Client: The target is the bacterial damage-inducible protein DinB, and the binder is a nanobody.

Target sequence: MSGRTLFSRMARNNAWANATLLGAVCQLPQAAFDAPRTGFFPSLRLTLGHVWLVDLFYLDALERGGRGRAIFSEETEPETAHALRDLQAAADARLVAYCDRGVPPDATVSVDWRGGPATETVEDVLLHLFQHQVHHRGQAHAMLSGTAVPPPPLDEFFPAFGRAPTAEEYLR

Starting nanobody: QLQLVESGGGLVQAGGSMRLSCAASRNIKNYILGWHRQAPGKQRELVAKIAKSTALYADSVKGRFTISRDNTKNTVYLQMNSLKVEDTAVYYCAADDWIIPETYWGQGTQVTVSS

The predicted pose of the binder on its target:
């Protein structure tokens, strides 16, 4: 752990938090995953599907894949929580691999924003991706309070004291 | 950018029905669409919203109002049944971008429910 950059550590936290949350969400019946719930996106499926789609958009930009906003017309959230869990885990592994290669100082990428492409620092894109993830994971976590599956703790990762046992494999 | 134009408002007796339409100037597939209302002297409030096929309603309108969308016509609808005097308001169509939060508003259409 001590030899990793902050971005590599955040990417591992992100992967762990998504696996933990989607593990709980996968215990829900399909109707509960789809059910209308108070929130900006009005269901668990739409909230977590949005997070995955936006991650694909940023990963594409970081990897210079050239798809840009076409991702939002070419991809759609999966129907089931199990499919979404697997897709999110794959995206999270891509992010870990990206961060593990190192982020050169002042590195930039082009992001295909709605108003047109703009140059962004890689650091700001990564910071925004992590912020966006936490924001929407919080919304989904709150939605779980209305279900029979209790929302799992998502914050016991970095400090050794009280660390979730499932976090250990992400820290290696 | 996205233009929204409401239609279908007017005067209706309590217990009656009315359908509002909102025509969008562009494809609405990747928008969260909604109806808000503002009664005289009150704050604008959410009535209903729809993202893909998932709809959410204010408690005061559940079971009476239905939001729907037709992506091929770039139109969102609000079917209002069992109307009450307290439903009297200006109704606004709203669209929120799925990716970058930005809300677009229509000009509003008056709904007046008479007893």
């Amino acid at each position: 752990m001590s030899g990793r950059t902050l971005f590599s550590r955040m990417a591992r936290n992100n992967a762990w938090a998504n696996a933990t949350l989607l593990g709980a969400v996968c215990q829900l019946p399909q109707a509960a995953f789809d059910a209308p719930r108070t929130g900006f996106f009005p269901s668990l499926r739409l909230t977590l599907g949005h997070v995955w789609l936006v991650d694909l958009f940023y990963l594409d930009a970081l990897e210079r894949g050239g798809r840009g906003r076409a991702i939002f017309s070419e991809e759609t959230e999966p129907e089931t929580a199990h499919a979404l869990r697997d897709l999110q885990a794959a995206a999270d592994a891509r992010l870990v691999a990206y961060c593990d290669r190192g982020v050169p100082p002042d590195a930039t990428v082009s992001v295909d924003w709605r108003g047109g492409p703009a140059t962004e620092t890689v650091e700001d894109v990564l910071l925004h991706l992590f912020q966006h993830q936490v924001h929407h994971r919080g919304q989904a976590h709150a939605m779980l309070s209305g279900t029979a599956v209790p929302p799992p703790p998502l914050d016991e990762f970095f400090p050794a004291f009280g660390r979730a046992p499932t976090a250990e494999e992400y820290l290696r | 950018q996205l233009q929204l134009v409401e239609s279908g408002g007017g005067l209706v007796q309590a217990g009656g029905s009315m359908r509002l339409s909102c025509a969008a100037s562009r494809n609405i597939k990747n928008y969260i669409l909604g109806w808000h209302r503002q009664a005289p002297g009150k704050q604008r409030e959410l009535v209903a919203k729809i993202a893909k096929s998932t709809a959410l309603y204010a408690d005061s309108v559940k079971g009476r109002f239905t939001i729907s969308r037709d992506n091929t016509k770039n139109t969102v609808y609000l079917q209002m049944n069992s109307l009450k005097v307290e439903d009297t308001a200006v109704y606004y169509c709203a669209a929120d971008d799925w990716i970058i939060p930005e809300t677009y508003w229509g000009q509003g259409t008056q709904v007046t429910v008479s007893s």

What is its site like?

Consultant: It combines loops with a partly hydrophobic helical surface. The binder's CDR1 and CDR2 meet the target loop from P36 to P42, while CDR3 reaches target H50, F72 and R114. Numbering runs sequentially along each chain, with no antibody scheme. Every structure and binding effect here is a computational prediction, and none has been measured.

Client: Call the best design so far the template. Trial 1 is L56->Y + D97->H. In CDR2, L56 rests against target P36, R37 and T38; in CDR3, D97 forms a salt bridge with target R114. Briefly, what happens to binding?

Consultant: It is predicted to suffer badly. No reliable pose emerges, so there are no new contacts to inspect. Losing the negative charge beside target R114 may matter, but either substitution could be responsible.

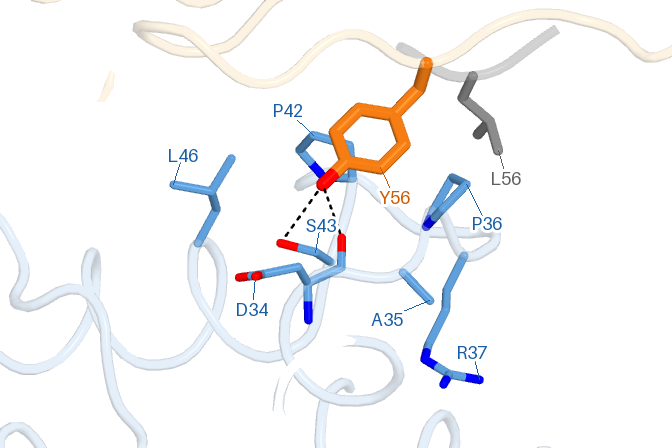
L56->Y near target P36, R37 and P42, with the old side chain gray, the new one orange and target residues blue. In every panel, a dashed line is a polar contact in that particular model; the description keeps to bonds found in a majority of the models.

Client: Trial 2 is A51->D + E102->P. CDR2's A51 touches target P42, and CDR3's E102 pairs with target R114. Does the modelled complex tighten or loosen?

Consultant: It loosens greatly, and the binder cannot be placed with confidence. Aspartate may be unwelcome against a nonpolar ring, while the new proline removes a charge and could distort CDR3.

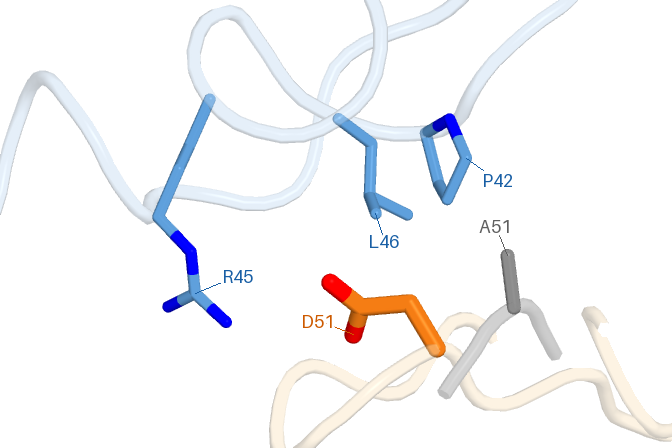
A51->D beside target P42, R45 and L46.

Client: Trial 3 is I32->V + I99->Y. CDR1's I32 lies against target F40 and F41, and CDR3's I99 against target F72. Would this hurt binding?

Consultant: Yes, it's predicted to hurt. V32 keeps both phenylalanines and Y99 reaches target L53, V54 and F72, but binder L56 loses target P36. The smaller valine may fit less snugly, though the contacts don't settle the cause.

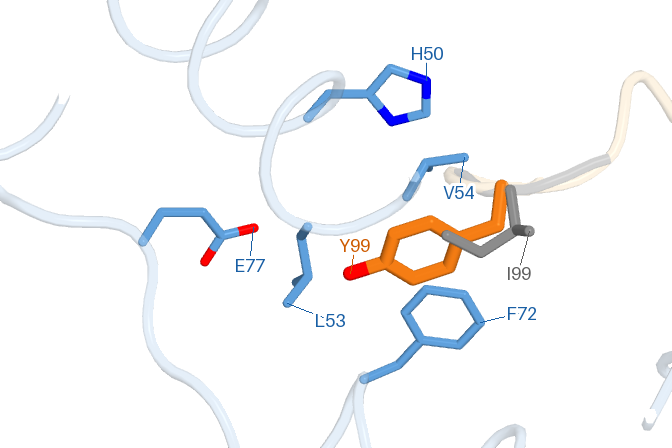
I99->Y among target H50, L53, V54 and F72.

Client: Trial 4 is D96->L + D97->G, in CDR3, where D96 touches target F40 and D97 pairs with target R114. How does affinity respond?

Consultant: Predicted affinity decreases. L96 still meets F40, and binder W98 gains target L53, but G97 has no stable partner and binder Y104 loses its hydrogen bond to R114. A weaker hold on that arginine is a plausible cause.

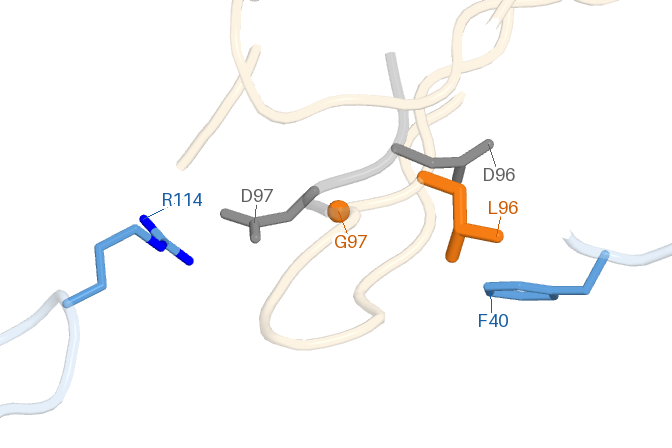
D96->L + D97->G with target F40 and R114.

Client: Trial 5 is A51->V + L56->S. A51 sits on target P42, and L56 along target P36 to T38. In short, the effect on binding?

Consultant: A large predicted loss, with no dependable pose. Serine offers much less nonpolar surface than leucine, and valine may crowd the space that alanine occupies.

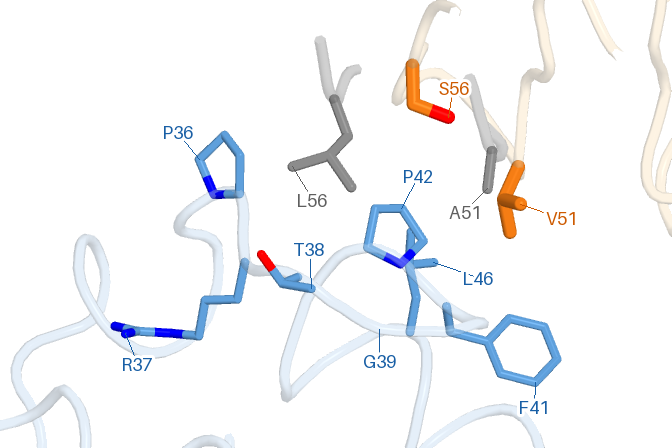
A51->V + L56->S along target P36, R37, T38 and P42.

Client: Trial 6 is A51->V + D96->T, changing the residues against target P42 and F40, respectively. Is the computed complex tighter or looser?

Consultant: Looser. V51 touches target F41, P42 and L46, and binder T54 also gains L46, but T96 only grazes F40. Binder W98 loses L46 and its backbone hydrogen bond to target H50. Extra bulk at 51 may displace its neighbours, although the threonine could contribute too.

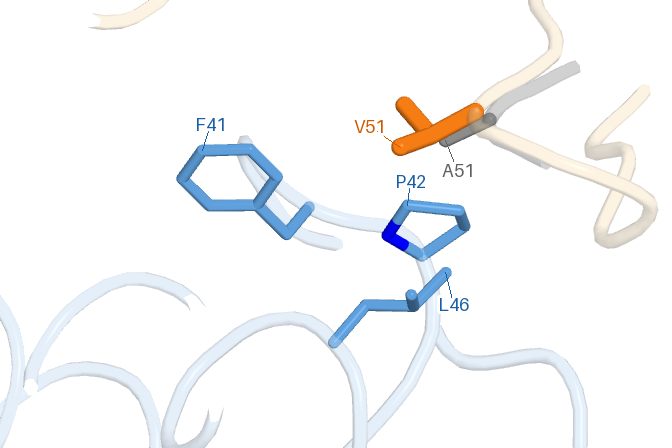
A51->V with target F41, P42 and L46.

Client: Trial 7 is D97->S + I99->M. D97 bridges to target R114, and I99 contacts target F72. Would the binder stick less well?

Consultant: Yes, far less well in the prediction, which finds no convincing placement. Every replacement of D97 so far removes its charge and accompanies a loss, suggesting that the salt bridge matters, though none is tested alone.

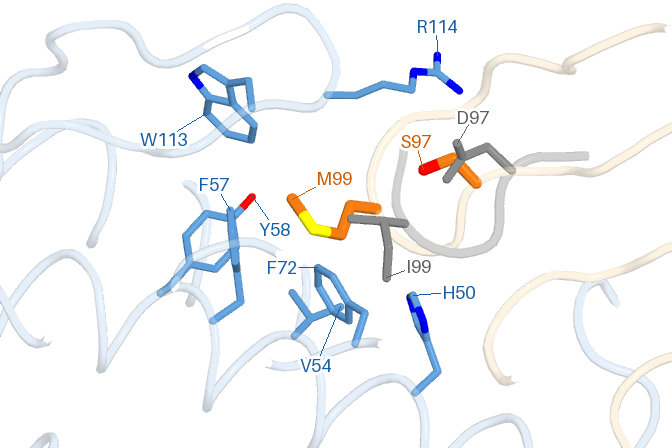
D97->S + I99->M near target H50, F72, W113 and R114.

Client: Trial 8 is I32->V + W98->M. I32 meets target F40 and F41. CDR3's W98 lies against target F41, L46 and H50, hydrogen bonding to H50 through both side chain and backbone. Evaluate the effect on affinity.

Consultant: Computed affinity falls. V32 keeps its partners, while M98 retains only F41 and the backbone bond to H50. Both side chains shrink, so reduced packing at either could explain it.

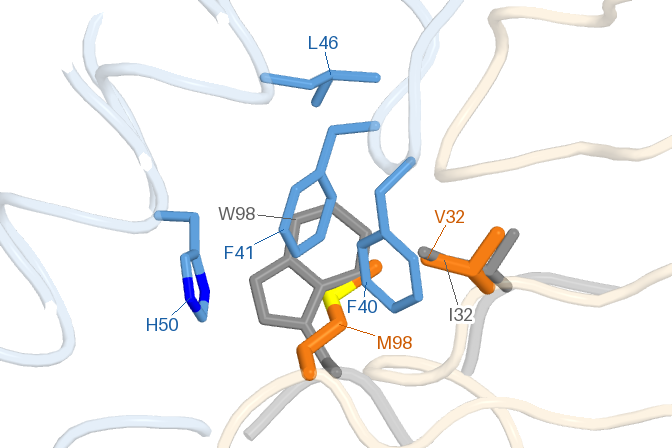
I32->V + W98->M against target F40, F41, L46 and H50.

Client: Trial 9 is W98->L + E102->Q, replacing that same tryptophan and the glutamate paired with target R114. Briefly, what about binding?

Consultant: It is predicted to be severely impaired, and the pose is uncertain. Leucine lacks tryptophan's broad ring, and glutamine cannot form a salt bridge, so two parts of the interface may weaken together.

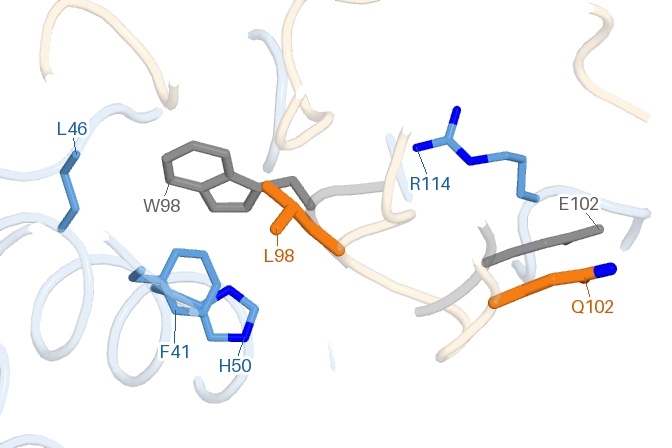
W98->L + E102->Q with target F41, L46, H50 and R114.

Client: Trial 10 is N30->L + I99->Y. CDR1's N30 just brushes target F72, which I99 contacts more fully. Does this tighten or loosen the modelled complex?

Consultant: It tightens it, and this variant replaces the starting design as the template. L30 still only brushes F72, while Y99 lies against target H50, V54 and F72. Binder W98 loses its backbone bond to H50. The larger ring plausibly covers the helical surface better. Since tyrosine also appears in trial 3, the accompanying substitution seems to matter: V32 may cost something, L30 may help, or both.

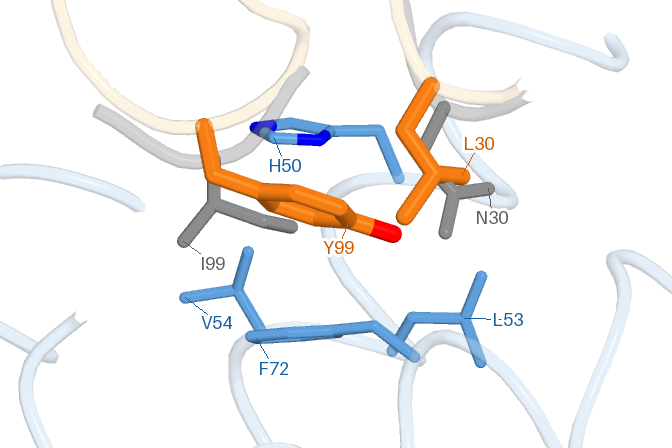
N30->L + I99->Y near target H50, L53, V54 and F72.

Client: Trial 11 is I32->V + L56->Y. In this template, I32 touches target F40 and F41, and L56 touches target P36 and R37. Would that harm binding?

Consultant: Yes, the predicted harm is large, with no trustworthy pose to explain it. Every variant carrying V32 has fared worse, hinting that the phenylalanines favor isoleucine's extra carbon.

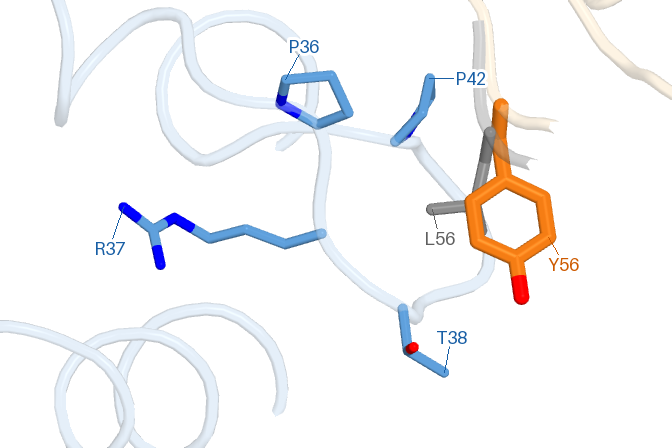
L56->Y beside target P36, R37, T38 and P42.

Client: Trial 12 is W98->M + I100->Y. W98 now rests on target F41 and L46, and CDR3's I100 on target R114. What is the effect on affinity?

Consultant: Predicted affinity increases, and both substitutions enter the template. M98 touches only F41, but Y100 lies against target W113 and R114 and hydrogen bonds to the R114 backbone. An aromatic ring suits the flat faces of tryptophan and arginine, which may outweigh the contact lost at 98.

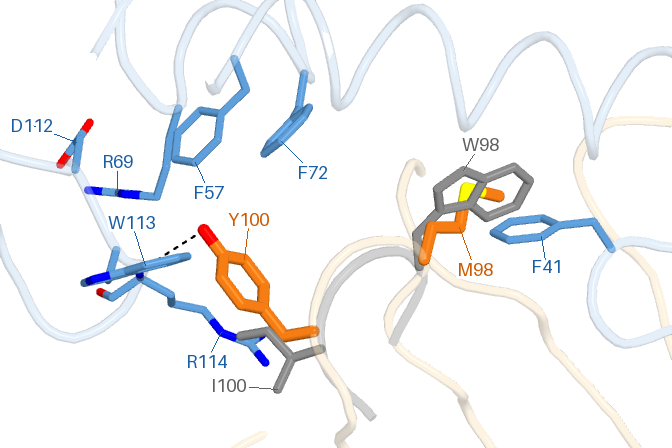
W98->M + I100->Y with target F41, F57, W113 and R114.

Client: Trial 13 is L56->S + D96->Y. L56 contacts target P36 and R37, and D96 contacts target F40. In brief, how does binding fare?

Consultant: It is expected to weaken. S56 merely skims target P36 and P42, while Y96 stays on F40. Binder Y104 gains a hydrogen bond to target R114, but binder Y100 loses its bond to that residue's backbone. As in trial 5, serine may be too small to cover the loop.

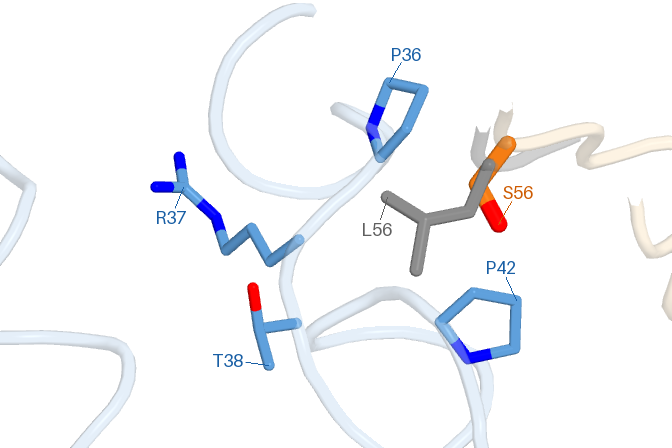
L56->S near target P36, R37, T38 and P42.

Client: Trial 14 is D97->L + Y99->F. D97 pairs with target R114, and Y99 covers target H50, V54 and F72. Tighter or looser in the model?

Consultant: Much looser, without a credible pose. Losing the charge at 97 again seems the likelier cause, but a role for the hydroxyl of Y99 cannot be excluded.

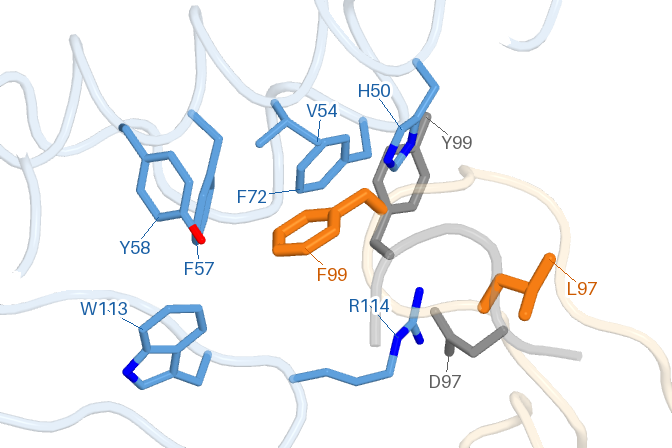
D97->L + Y99->F among target H50, V54, F72 and R114.

Client: Trial 15 is L56->Y + D96->E. L56 lies on target P36 and R37, and D96 on target F40. Would this hurt the binder's grip?

Consultant: No, the prediction shows little effect, so the template stays. Y56 keeps both contacts and adds target T38, with a hydrogen bond, while E96 still meets F40. Either the added contact is worth little or the longer acid offsets it.

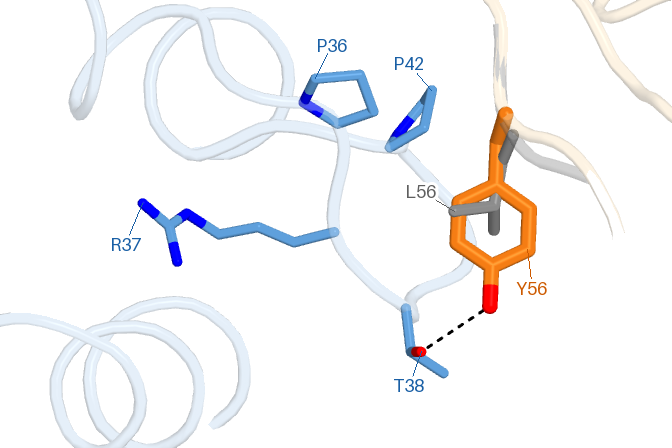
L56->Y against target P36, R37, T38 and P42.

Client: Trial 16 is I32->M + A55->F. I32 sits against target F40 and F41, while CDR2's A55 hardly reaches target P36. Assess the effect on affinity.

Consultant: Modelled affinity decreases. M32 keeps both phenylalanines, and F55 remains only marginally in touch with P36. Binder K49 loses its hydrogen bond to the backbone of target G39, and binder L56 loses target R37. The new side chains may shift CDR2 along that loop.

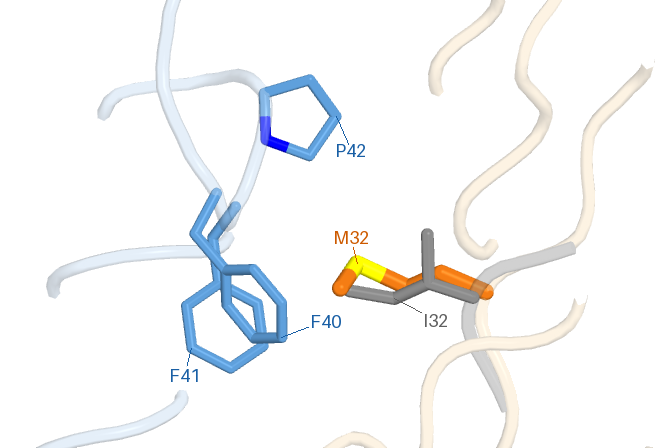
I32->M beside target F40, F41 and P42.

Client: Trial 17 is L56->Y + Y100->F. L56 touches target P36 and R37; Y100 touches target W113 and R114 and bonds to the latter's backbone. Briefly, the effect on binding?

Consultant: It is predicted to improve, and this becomes the template. Y56 again adds contact and a hydrogen bond with target T38. F100 gives up the backbone bond but keeps W113 and R114 and gains target F57, R69 and F72. Without the hydroxyl, the ring may settle further into this largely aromatic pocket. Neither substitution is isolated, and earlier variants with Y56 range from unchanged to far worse, so the credit belongs to the pair.

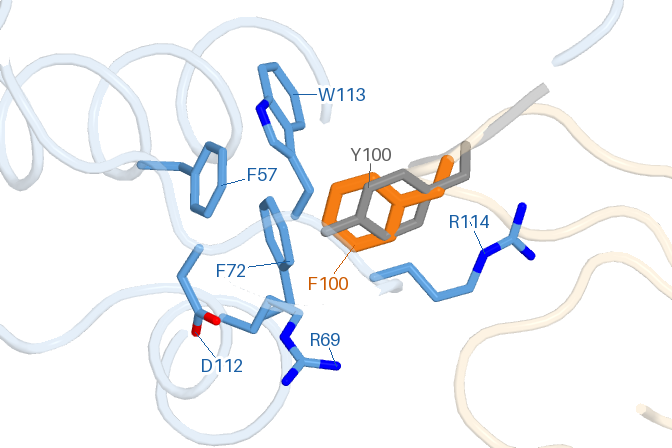
Y100->F among target F57, R69, F72, W113 and R114.

Client: Which design is best overall?

Consultant: The one from trial 17, which has a confidently modelled interface and is predicted to bind far better than the start. It carries N30->L + L56->Y + W98->M + I99->Y + I100->F.

Its sequence: QLQLVESGGGLVQAGGSMRLSCAASRNIKLYILGWHRQAPGKQRELVAKIAKSTAYYADSVKGRFTISRDNTKNTVYLQMNSLKVEDTAVYYCAADDMYFPETYWGQGTQVTVSS

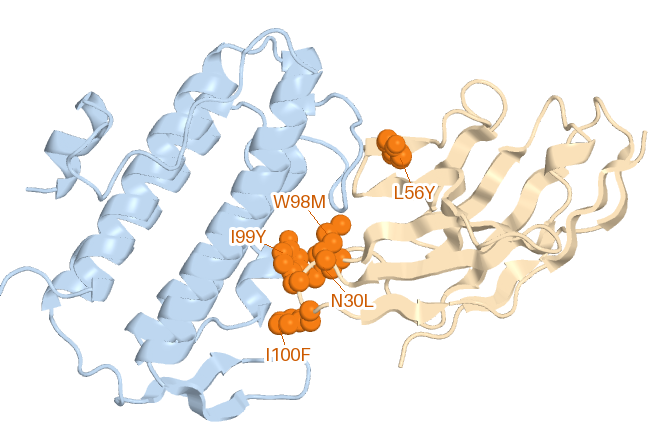
The whole final complex, with the target pale blue, the binder pale orange and side chains that differ from the start as orange spheres.

Client: So what does this target want from a binder?

Consultant: The predictions favor aromatic rings in CDR3: tyrosine at 99 against target H50, L53, V54 and F72, and phenylalanine at 100 between the helical surface and target W113 and R114. Alongside them, methionine at 98 suffices against target F41, and leucine at 30 meets target F72. They also favor keeping binder D97 and E102 as acidic partners for R114.

Along the target's P36 to P42 loop, the preferred binder has isoleucine at 32, a small alanine at 51, aspartate at 96, and a sizeable side chain at 56, tyrosine or leucine. Binder K49 bonds to that loop's backbone, T54 rests on its prolines, and K52 pairs with target E77, though none of these three is varied.

The predictions argue against removing either acid beside R114, enlarging position 51, shrinking 56 to serine, or putting valine or methionine at 32. Because the substitutions all come in pairs, each of these preferences is an inference, firmest where it recurs with different partners.